# Side-chain changes at the interface between a minibinder and flavodoxin

The surface of flavodoxin covered by the binder ran from a largely hydrophobic helical face, across loops with exposed backbone groups, to a glycine-rich segment flanked by basic side chains. The binder was a 65-residue miniprotein of three helices, with an acidic loop between the second and third. All structures and outcomes described here were computed, and binding was never measured.

Target sequence: MKPVVLYASRYGHTQRYAQWLGESLGCPVWNVKGLSPASLASYDTIVLGGSLYAGCMGGLSFLTRHAKAQKWVLFTCGAADPALEVIRQNIRDNVEKALPENRRDTPLFFLRGGLDYSRLSPLHRLIMWAFHQAILKKKDLTEVDRQILNTYGKTLDFTRRETLQPIVDFLQKA

Starting binder sequence: QFSIADLTPKQILRVATKFANSARAPANFLSSLSADDDDDDDEDAKEGEKRFNEAFKKAYEKINQ

Predicted structure:
């Protein structure tokens, strides 16, 4: 097995996970942005880490277009806590919609990155504020509602290197 | 033509209140708030933003019926 780790973000939590994973696997780590597909030719396994954008996984289009000869292993990095099944199922449903039919069984891992309100656009800050106001008025909060309340207005880093261990274990057994 | 940027804060609050009572919209919204990629030109990021805008538009239209 000759793996390579790819990530789809400019900076931040997904890149950090990808770098940690590359250290553990002893393999290169590259940003998909600007990457020549020819660089993938000598690798048989691609591990893609992507941030979530309304359930869409960054970098997945790059794989579907350019990495047809390789095995895929995916990890998502989002702000929501993937310990909640509703979060994992939402992510899985959206990622599966974007996968080619012959790739439906692609391994998918769920990691938690972080949240930085200082980097939100003014529009996203306003929408987040509006969600927060609405949730404060609810009588019965869901676990997701409590996540929003507990993280609102904060800059939080939930990255934990040990959450990569299932990915390392999976690749070492393959 | 619909753009979330054309909405007032009051209009946004009305839509967000409706979403806050749904089963999936809070999780979908929180997932869209990745601090990693504010300036990313990623094709999947653009599609995600498009999907978010469409969902918000649908909610806005239903509130104004």
């Amino acid at each position: 097995m000759k793996p390579v780790v790819l990530y789809a973000s400019r900076y931040g939590h997904t890149q950090r996970y990808a770098q940690w994973l590359g250290e553990s696997l002893g393999c290169p780590v590259w940003n998909v942005k600007g990457l020549s597909p020819a660089s993938l030719a000598s690798y048989d396994t691609i591990v893609l880490g992507g941030s979530l954008y309304a359930g869409c996984m960054g970098g997945l289009s790059f794989l579907t277009r350019h990495a047809k000869a390789q095995k895929w292993v995916l990890f998502t990095c989002g702000a929501a806590d993937p310990a909640l099944e509703v979060i994992r199922q939402n992510i899985r449903d959206n990622v599966e919609k974007a996968l080619p039919e012959n790739r439906r069984d692609t391994p998918l891992f769920f990691l938690r990155g972080g949240l930085d309100y200082s980097r939100l656009s003014p529009l996203h800050r306003l929408i987040m504020w509006a969600f927060h106001q609405a949730i404060l008025k609810k009588k019965d909060l869901t676990e997701v509602d409590r996540q929003i309340l507990n993280t609102y207005g904060k800059t939080l880093d939930f990255t934990r290197r040990e959450t990569l261990q299932p990915i390392v274990d999976f690749l070492q057994k393959a | 033509q619909f753009s979330i940027a054309d909405l007032t804060p009051k209009q946004i609050l009305r839509v967000a209140t409706k979403f806050a009572n749904s089963a999936r919209a809070p999780a979908n919204f929180l997932s869209s708030l990745s601090a990693d990629d504010d300036d990313d030109d990623d094709e999947d990021a653009k599609e995600g933003e498009k999907r978010f805008n469409e969902a918000f538009k649908k909610a806005y239209e239903k509130i104004n019926q």

In the starting model, binder helix 1 lay along target Leu126, Ile127, Ala130 and Phe131. Helix 2 reached from target Val144 to the loop around Ser9, and helix 3 met the target stretch from Tyr53 to Arg65. Each variant was made from the best design so far, termed the incumbent, and compared with it. All mutations were in the binder.

## The helical face and its polar borders

With p.Thr17Leu + p.Leu30Ile, the predicted hold of the binder on the target was essentially unchanged. Leucine at position 17 rested on target Ala134, as threonine had. In helix 2, Leu30 had touched target Ala80 and Ile148, whereas isoleucine, which branches closer to the backbone, retained only Ile148. Binder Asp39 also ceased to lie against target Arg10. These losses appeared tolerable, but the starting design remained the incumbent.

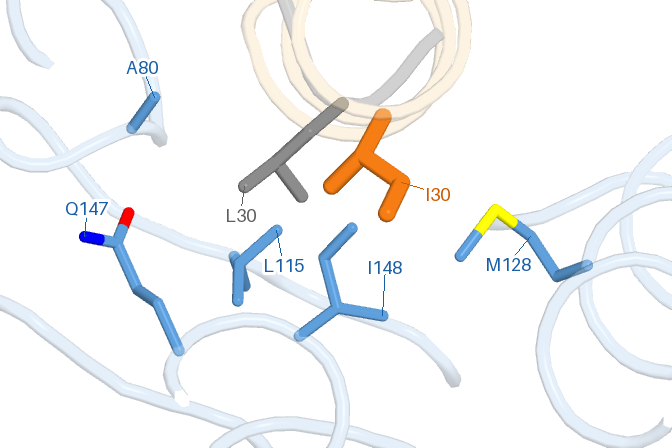
Close-up of p.Leu30Ile, with the old side chain in gray, the new one in orange, and target Ala80, Leu115, Met128, Gln147 and Ile148 in blue. Throughout, dashed lines are the polar contacts of just the one model drawn; only those that persist from model to model count as bonds in the text.

Scoring p.Arg24Glu + p.Gly48Lys suggested poorer predicted binding, and the pair was discarded. Arg24 in binder helix 2 had formed a salt bridge with target Asp93, while Gly48 in helix 3 had grazed target Tyr53, Ala54 and Cys56. The variant could not be placed reliably on the target, so its contacts were unknown. Glutamate may have repelled the aspartate, or lysine may have needed more room than glycine left.

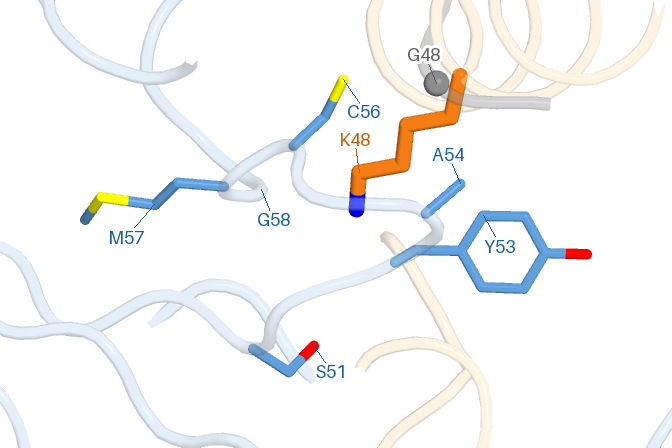
The site of p.Gly48Lys, with target Ser51, Tyr53, Ala54, Cys56, Met57 and Gly58.

It seemed that p.Ala27Ile, when placed in the incumbent, was favorable to predicted binding. Alanine at this helix 2 position had reached only target Val144. Isoleucine kept that contact and extended to target Val86, Ile87 and Asn90, although binder Asp39 lost its packing against target Arg10. The larger side chain probably filled a mostly hydrophobic recess that a methyl group had left open. This variant became the incumbent.

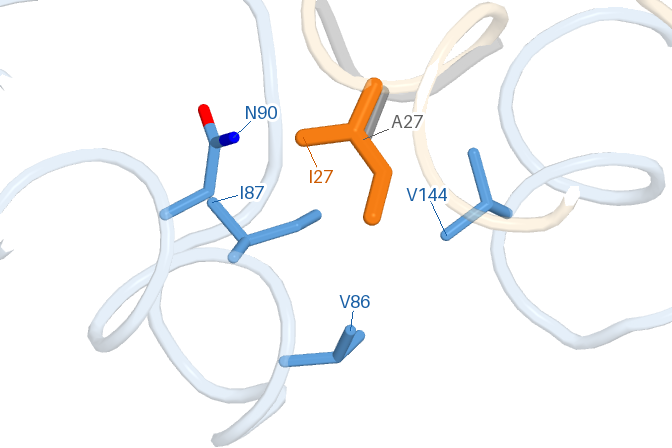
The site of p.Ala27Ile, with target Val86, Ile87, Asn90 and Val144.

Provided p.Asp41Glu + p.Glu49Ala was present, the binder's hold was expected to stay about the same. In the acidic loop, Asp41 had scarcely reached target Lys33, and the longer glutamate formed a salt bridge with it. In helix 3, position 49 exchanged a marginal contact with target His124 for packing against target Tyr53. Surface salt bridges often yield little because water already solvates both charges, which may have applied here. Neither mutation was kept.

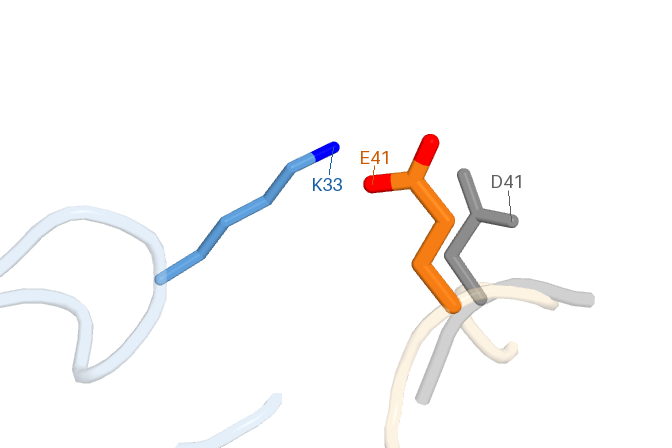
The p.Asp41Glu mutation beside target Lys33.

The p.Ile12Met binder, when compared with the incumbent, showed looser predicted binding and was set aside. Ile12 in helix 1 had sat against target Leu126 and Ile127, and methionine touched both as well as Ala130. The contacts alone therefore did not explain the decline. One possibility was that the flexible methionine cost more to immobilize than the compact, branched isoleucine.

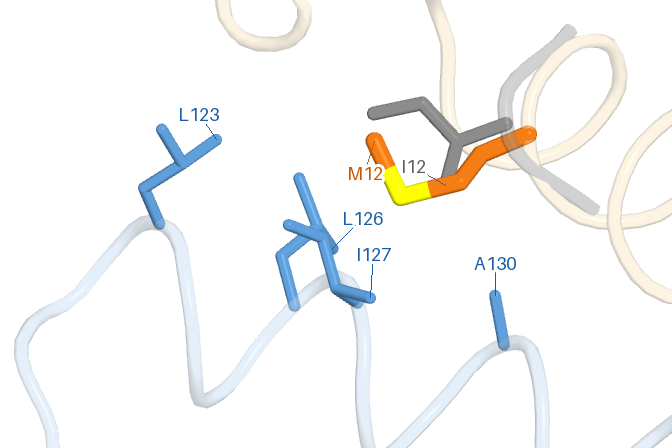
The site of p.Ile12Met, with target Leu123, Leu126, Ile127 and Ala130.

## The acidic loop and the first two binder helices

With p.Asn21Glu + p.Asp38Ala, the modelled hold on the target was much as before. Binder Asn21 had brushed target Lys138, but glutamate found no lasting partner despite its complementary charge. Loop residue Asp38 had been at the fringe of target Arg10 and Ser121, whereas alanine lay against target Tyr53. Nearby, binder Asp36 gained contact with target Gly12, and binder Asp37 and Asp39 engaged target Arg10 through a backbone hydrogen bond and packing, respectively. The loop apparently rearranged without net benefit, and the incumbent stood.

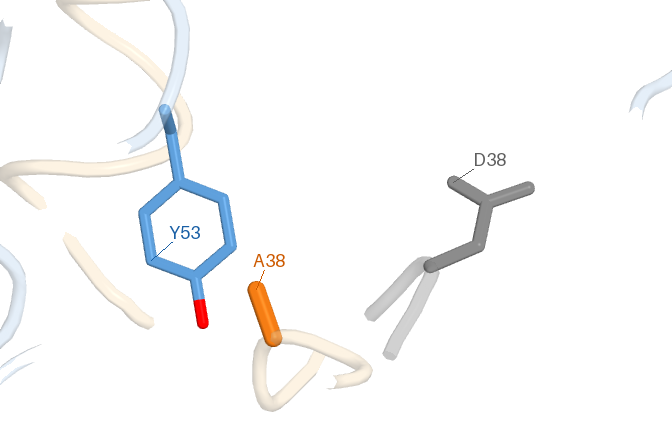
The p.Asp38Ala mutation and target Tyr53, with the old binder superimposed on the new pose.

Scoring p.Thr17Asn suggested unchanged binding in the model, and it was not adopted. In this incumbent, Thr17 of helix 1 only skimmed target Ala134, and asparagine did likewise. Together with the earlier leucine variant, this implied a peripheral position with little preference between polar and nonpolar side chains.

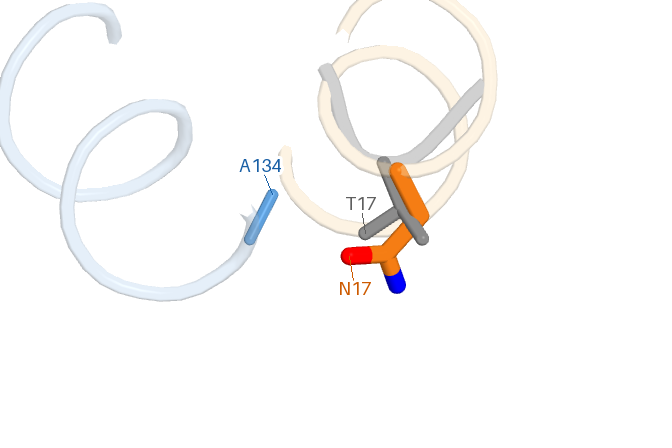
The p.Thr17Asn mutation beside target Ala134.

Placed in the incumbent, p.Leu33Val seemed inconsequential for predicted binding. Leu33 in helix 2 had nestled among target Leu115, Leu120 and Met128, and the shorter valine gave up Leu115. The remaining hydrophobic contact was presumably sufficient, though leucine was retained.

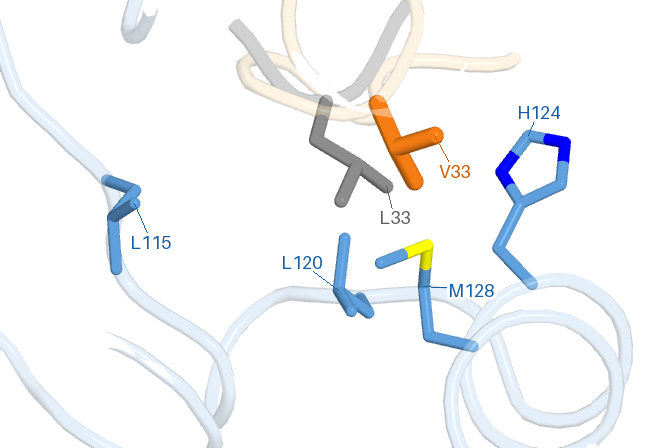
The site of p.Leu33Val, with target Leu115, Leu120, His124 and Met128.

When p.Asp36Met + p.Phe52Pro was present, the binder's hold was predicted to loosen greatly, and the pair was rejected. Binder Asp36, hydrogen-bonded to the target in the starting model, by now made only glancing contact with target Arg10, Tyr11 and His13. Binder Phe52 had leaned on target Ile127. No dependable arrangement of the variant complex emerged. Proline both removed an aromatic ring and, lacking an amide hydrogen, could have disrupted helix 3, but its effect could not be separated from that of the methionine.

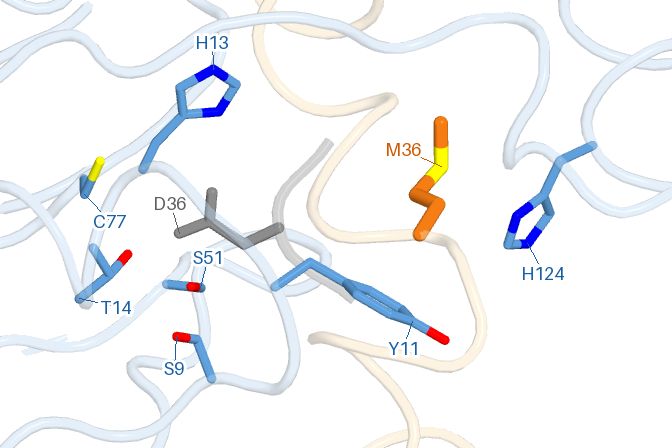
The p.Asp36Met mutation, with the variant superimposed on the earlier design's pose, and target Ser9, Tyr11, His13, Thr14, Ser51, Cys77 and His124.

Compared with the incumbent, p.Ala35Tyr in the binder produced equivalent computed binding and was not carried forward. Ala35, late in helix 2, had no persistent partner. Tyrosine hydrogen-bonded to target His13 and lay against that residue, Gly114, Leu115, Asp116 and Arg119. The added contacts did not account for the neutral result, although the cost of displacing water from charged groups may have offset them.

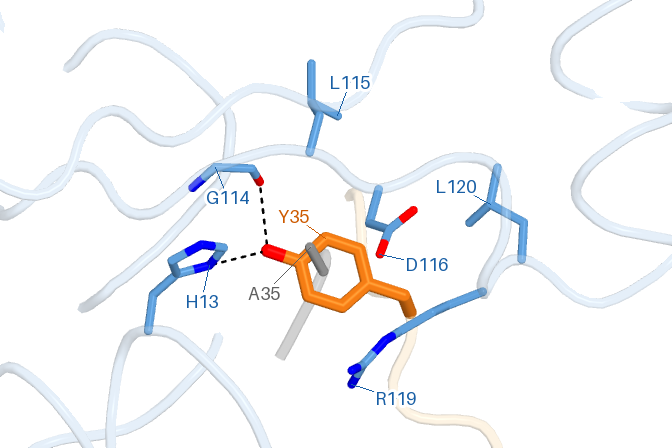
The site of p.Ala35Tyr, with target His13, Gly114, Leu115, Asp116, Arg119 and Leu120.

With p.Ala5Tyr, the predicted hold on the target loosened, so alanine was kept. Ala5 in the binder's N-terminal loop had hardly met target Leu123, and tyrosine made fuller contact with it. However, binder Ile4 parted from target Ile127, and binder Leu30 from target Ile148. Accommodating the ring at the edge may have shifted the binder enough to disturb packing elsewhere.

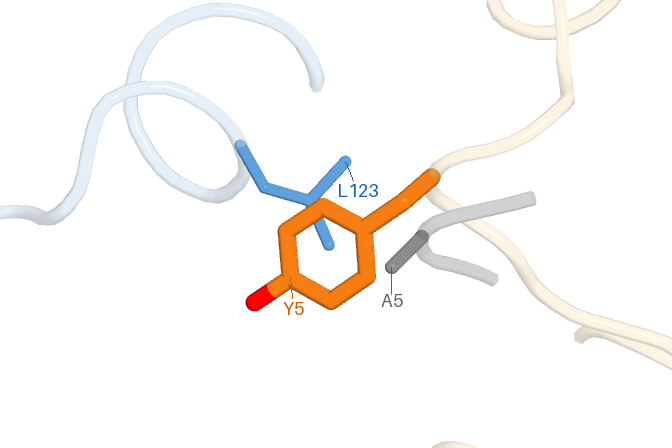
The p.Ala5Tyr mutation beside target Leu123.

Scoring p.Ala20Gly + p.Asn21Thr suggested little change in predicted binding, and the incumbent remained. The hydrogen bond from binder position 20 to target Lys138 survived, as was reasonable for a bond made by the backbone. Threonine at position 21 lost the faint contact that asparagine had made with the same lysine. These side chains at the end of helix 1 appeared to contribute little.

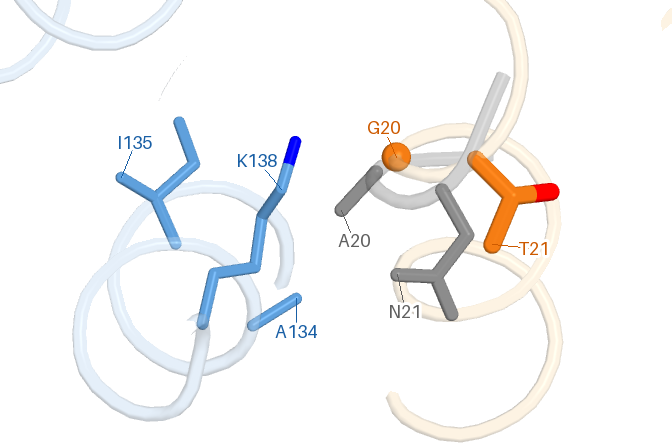
The sites of p.Ala20Gly + p.Asn21Thr, with target Ala134, Ile135 and Lys138.

## The target loops around Gly59 and Ala80

It seemed that p.Asp39Gln + p.Asp44Leu, when introduced into the incumbent, was unfavorable to predicted binding. Asp44 in binder helix 3 had accepted hydrogen bonds from the backbone of target Gly59, Leu60 and Ser61 and from the Ser61 side chain. Leucine could make none of these and lay instead against target Ser51, Tyr53, Cys56 and Gly58. Glutamine at position 39 lost the aspartate's salt bridge to target Lys33 and found no replacement.

Binder Glu49 gained a hydrogen bond to target Tyr53, but binder Glu43 lost its salt bridge to target Arg65, and binder Ala45 and Glu47 lost their packing. A row of backbone amides suits a carboxylate well, making the removal of Asp44 a plausible cause, though neither mutation was tested alone. Both were discarded.

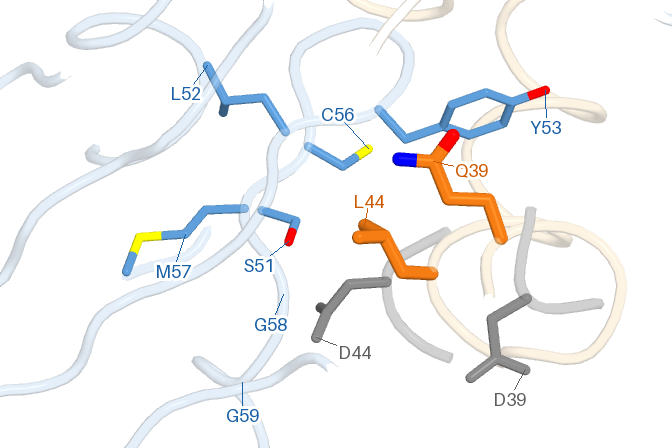
The sites of p.Asp39Gln + p.Asp44Leu, with target Ser51, Leu52, Tyr53, Cys56, Met57, Gly58 and Gly59.

Provided p.Ser31Asn + p.Asp36Ser was present, the binder's hold was predicted to tighten, and this variant became the incumbent. Ser31 in helix 2 had only skirted target Leu52 through Gly55 and Asn90. The longer asparagine settled against target Leu52 and Ala80 and hydrogen-bonded to the backbone of Ala79 and Ala80. Position 36 stayed marginal, its serine lying near target Arg10, Arg119 and Leu120.

Further hydrogen bonds linked binder Asn28 to target Asn94 and binder Ser32 to the backbone of target Ala54, while binder Ile4 lost contact with target Ile127. The extended polar network offered a likely explanation, but removing a charge beside the acidic loop may also have helped.

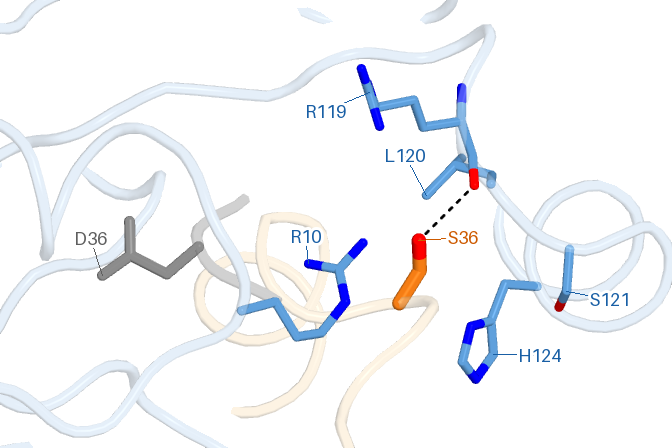
The p.Asp36Ser mutation and target Arg10, Arg119, Leu120, Ser121 and His124, with the old binder superimposed on the new pose.

Relative to the new incumbent, p.Phe29Ile + p.Asn31Lys produced looser modelled binding and was dropped. Isoleucine preserved the contacts of binder Phe29 with target Met128 and Phe131, but not with Ile127. Lysine still touched target Leu52, yet traded the bonds to the Ala79 and Ala80 backbone for one to target Asn90. Binder Asn28 in turn lost its hydrogen bonds to target Asn90 and Asn94 and its packing against Ala54. New packing by binder Ile4, Ala20 and Leu30 apparently failed to compensate for the smaller hydrophobic side chain, the broken network, or both.

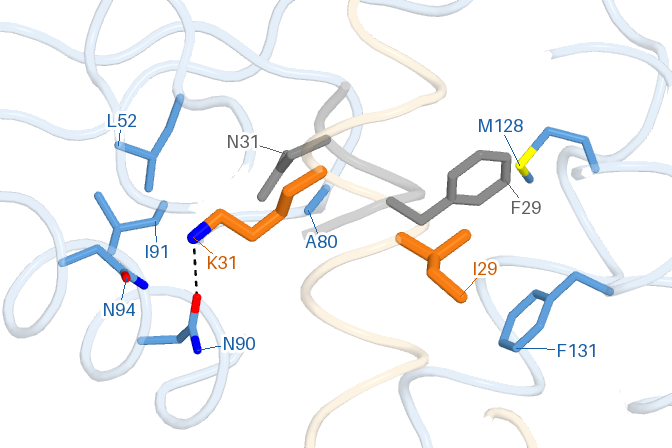
The sites of p.Phe29Ile + p.Asn31Lys, with target Leu52, Ala80, Asn90, Ile91, Asn94, Met128 and Phe131.

## The surfaces around target Phe131 and Tyr53

With p.Pro26Leu, the computed hold of the binder on the target tightened. Proline, early in helix 2, had made only slight contact with target Phe131, Val144 and Ile148. Leucine fitted against target Phe131, Ile135 and Val144, probably burying more of the hydrophobic surface next to binder Ile27. The mutation was carried forward.

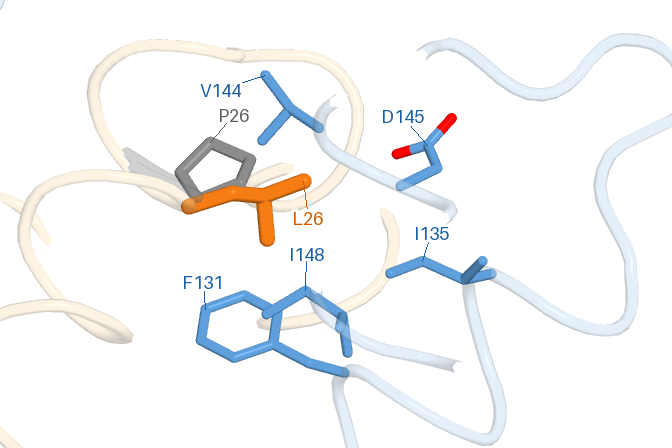
The site of p.Pro26Leu, with target Phe131, Ile135, Val144, Asp145 and Ile148.

Scoring p.Ala45Ile suggested better predicted binding, and it joined the incumbent. Alanine in helix 3 had touched target Tyr53, whereas isoleucine spanned both Tyr53 and Gly58. Binder Asp42 took over from Asp44 against target Gly58 and hydrogen-bonded to the Gly59 backbone, while binder Ser34 exchanged packing against target Ala79 for a hydrogen bond to its backbone. The gain may have reflected both the added nonpolar bulk and these adjustments.

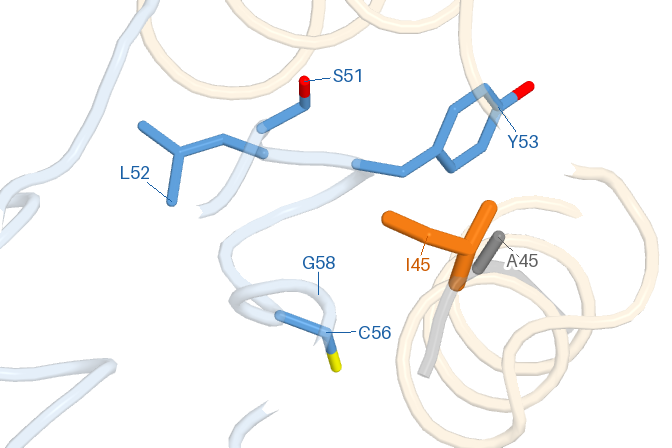
The site of p.Ala45Ile, with target Ser51, Leu52, Tyr53, Cys56 and Gly58.

Placed in this incumbent, p.Ala35Ser + p.Glu49Pro seemed unfavorable to modelled binding and was not retained. Binder Ala35 had lightly touched target Ser51, Leu52 and Tyr53, and serine added a hydrogen bond to the Leu52 backbone. Proline lay against target Tyr53, as glutamate had. Although binder Ser34 and Ile45 gained some packing, Ser34 lost its bonds to the backbone of target Ala79 and Gly114, and binder Leu30 left target Gln147. Serine may have drawn helix 2 away from those partners, or proline may have strained helix 3.

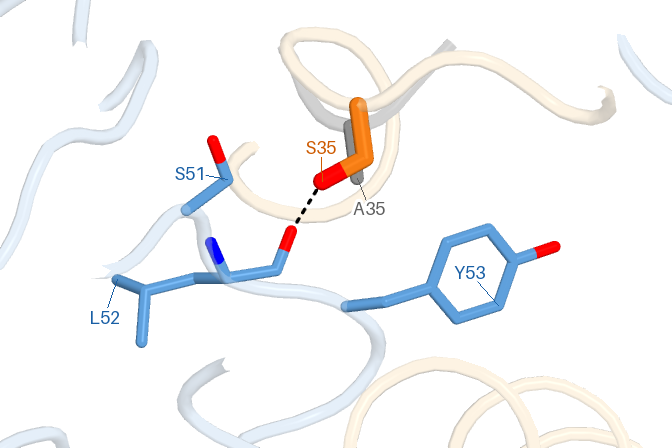
The site of p.Ala35Ser, with target Ser51, Leu52 and Tyr53.

When p.Glu49Ile was present, the binder's hold was expected to remain about level. Isoleucine rested on target Tyr53 just as glutamate had, and the incumbent was kept. The charge thus appeared dispensable, which suggested that the preceding decline arose from introducing proline or serine rather than from losing glutamate.

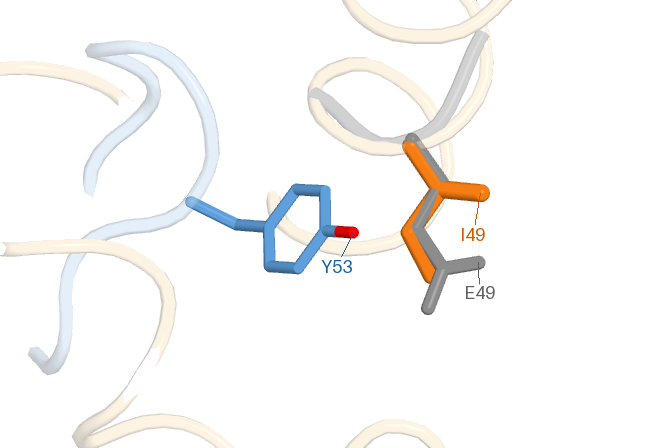
The p.Glu49Ile mutation beside target Tyr53.

## The interface as a whole

The best design overall carried p.Pro26Leu + p.Ala27Ile + p.Ser31Asn + p.Asp36Ser + p.Ala45Ile. Its predicted binding was far better than that of the starting design, and its interface was modelled with confidence.

Final binder sequence: QFSIADLTPKQILRVATKFANSARALINFLNSLSASDDDDDDEDIKEGEKRFNEAFKKAYEKINQ

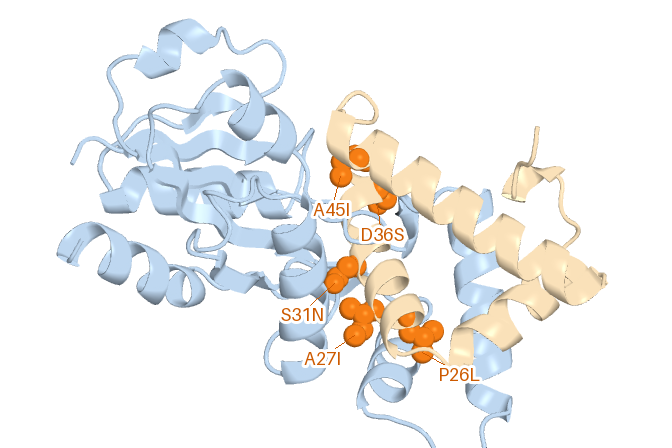
The final complex, with the target in pale blue, the binder in pale orange and the side chains that differ from the start as orange spheres.

The predictions most clearly favored larger aliphatic side chains where short ones faced nonpolar target surface. Binder Leu26 and Ile27 near target Val144, and binder Ile45 against target Tyr53, each helped in isolation. Along the helical face, isoleucine was preferred to methionine at binder position 12, and paired mutations gave less direct support for keeping binder Phe29 and Phe52.

Where the target exposed its backbone, the predictions favored short polar partners: binder Asn31 and Ser34 near target Ala79, and binder Asp42 and Asp44 near target Gly59, with binder Asn28 bonding to the side chains of target Asn90 and Asn94. These preferences were inferred from contacts and paired mutations, and the gain with Asn31 was shared with Ser36.

Binder positions 17, 20, 21, 33, 38 and 41 tolerated the replacements tried, as did position 35 with tyrosine and position 49 with alanine or isoleucine. The predictions argued against tyrosine at position 5 and, less certainly, against proline within helix 3, lysine at positions 31 or 48, charge reversal at position 24, and loss of the carboxylates at positions 39 and 44. Added contact alone was an unreliable guide, and the favored designs extended hydrophobic packing while preserving the hydrogen bonds to the target loops around Gly59 and Ala80.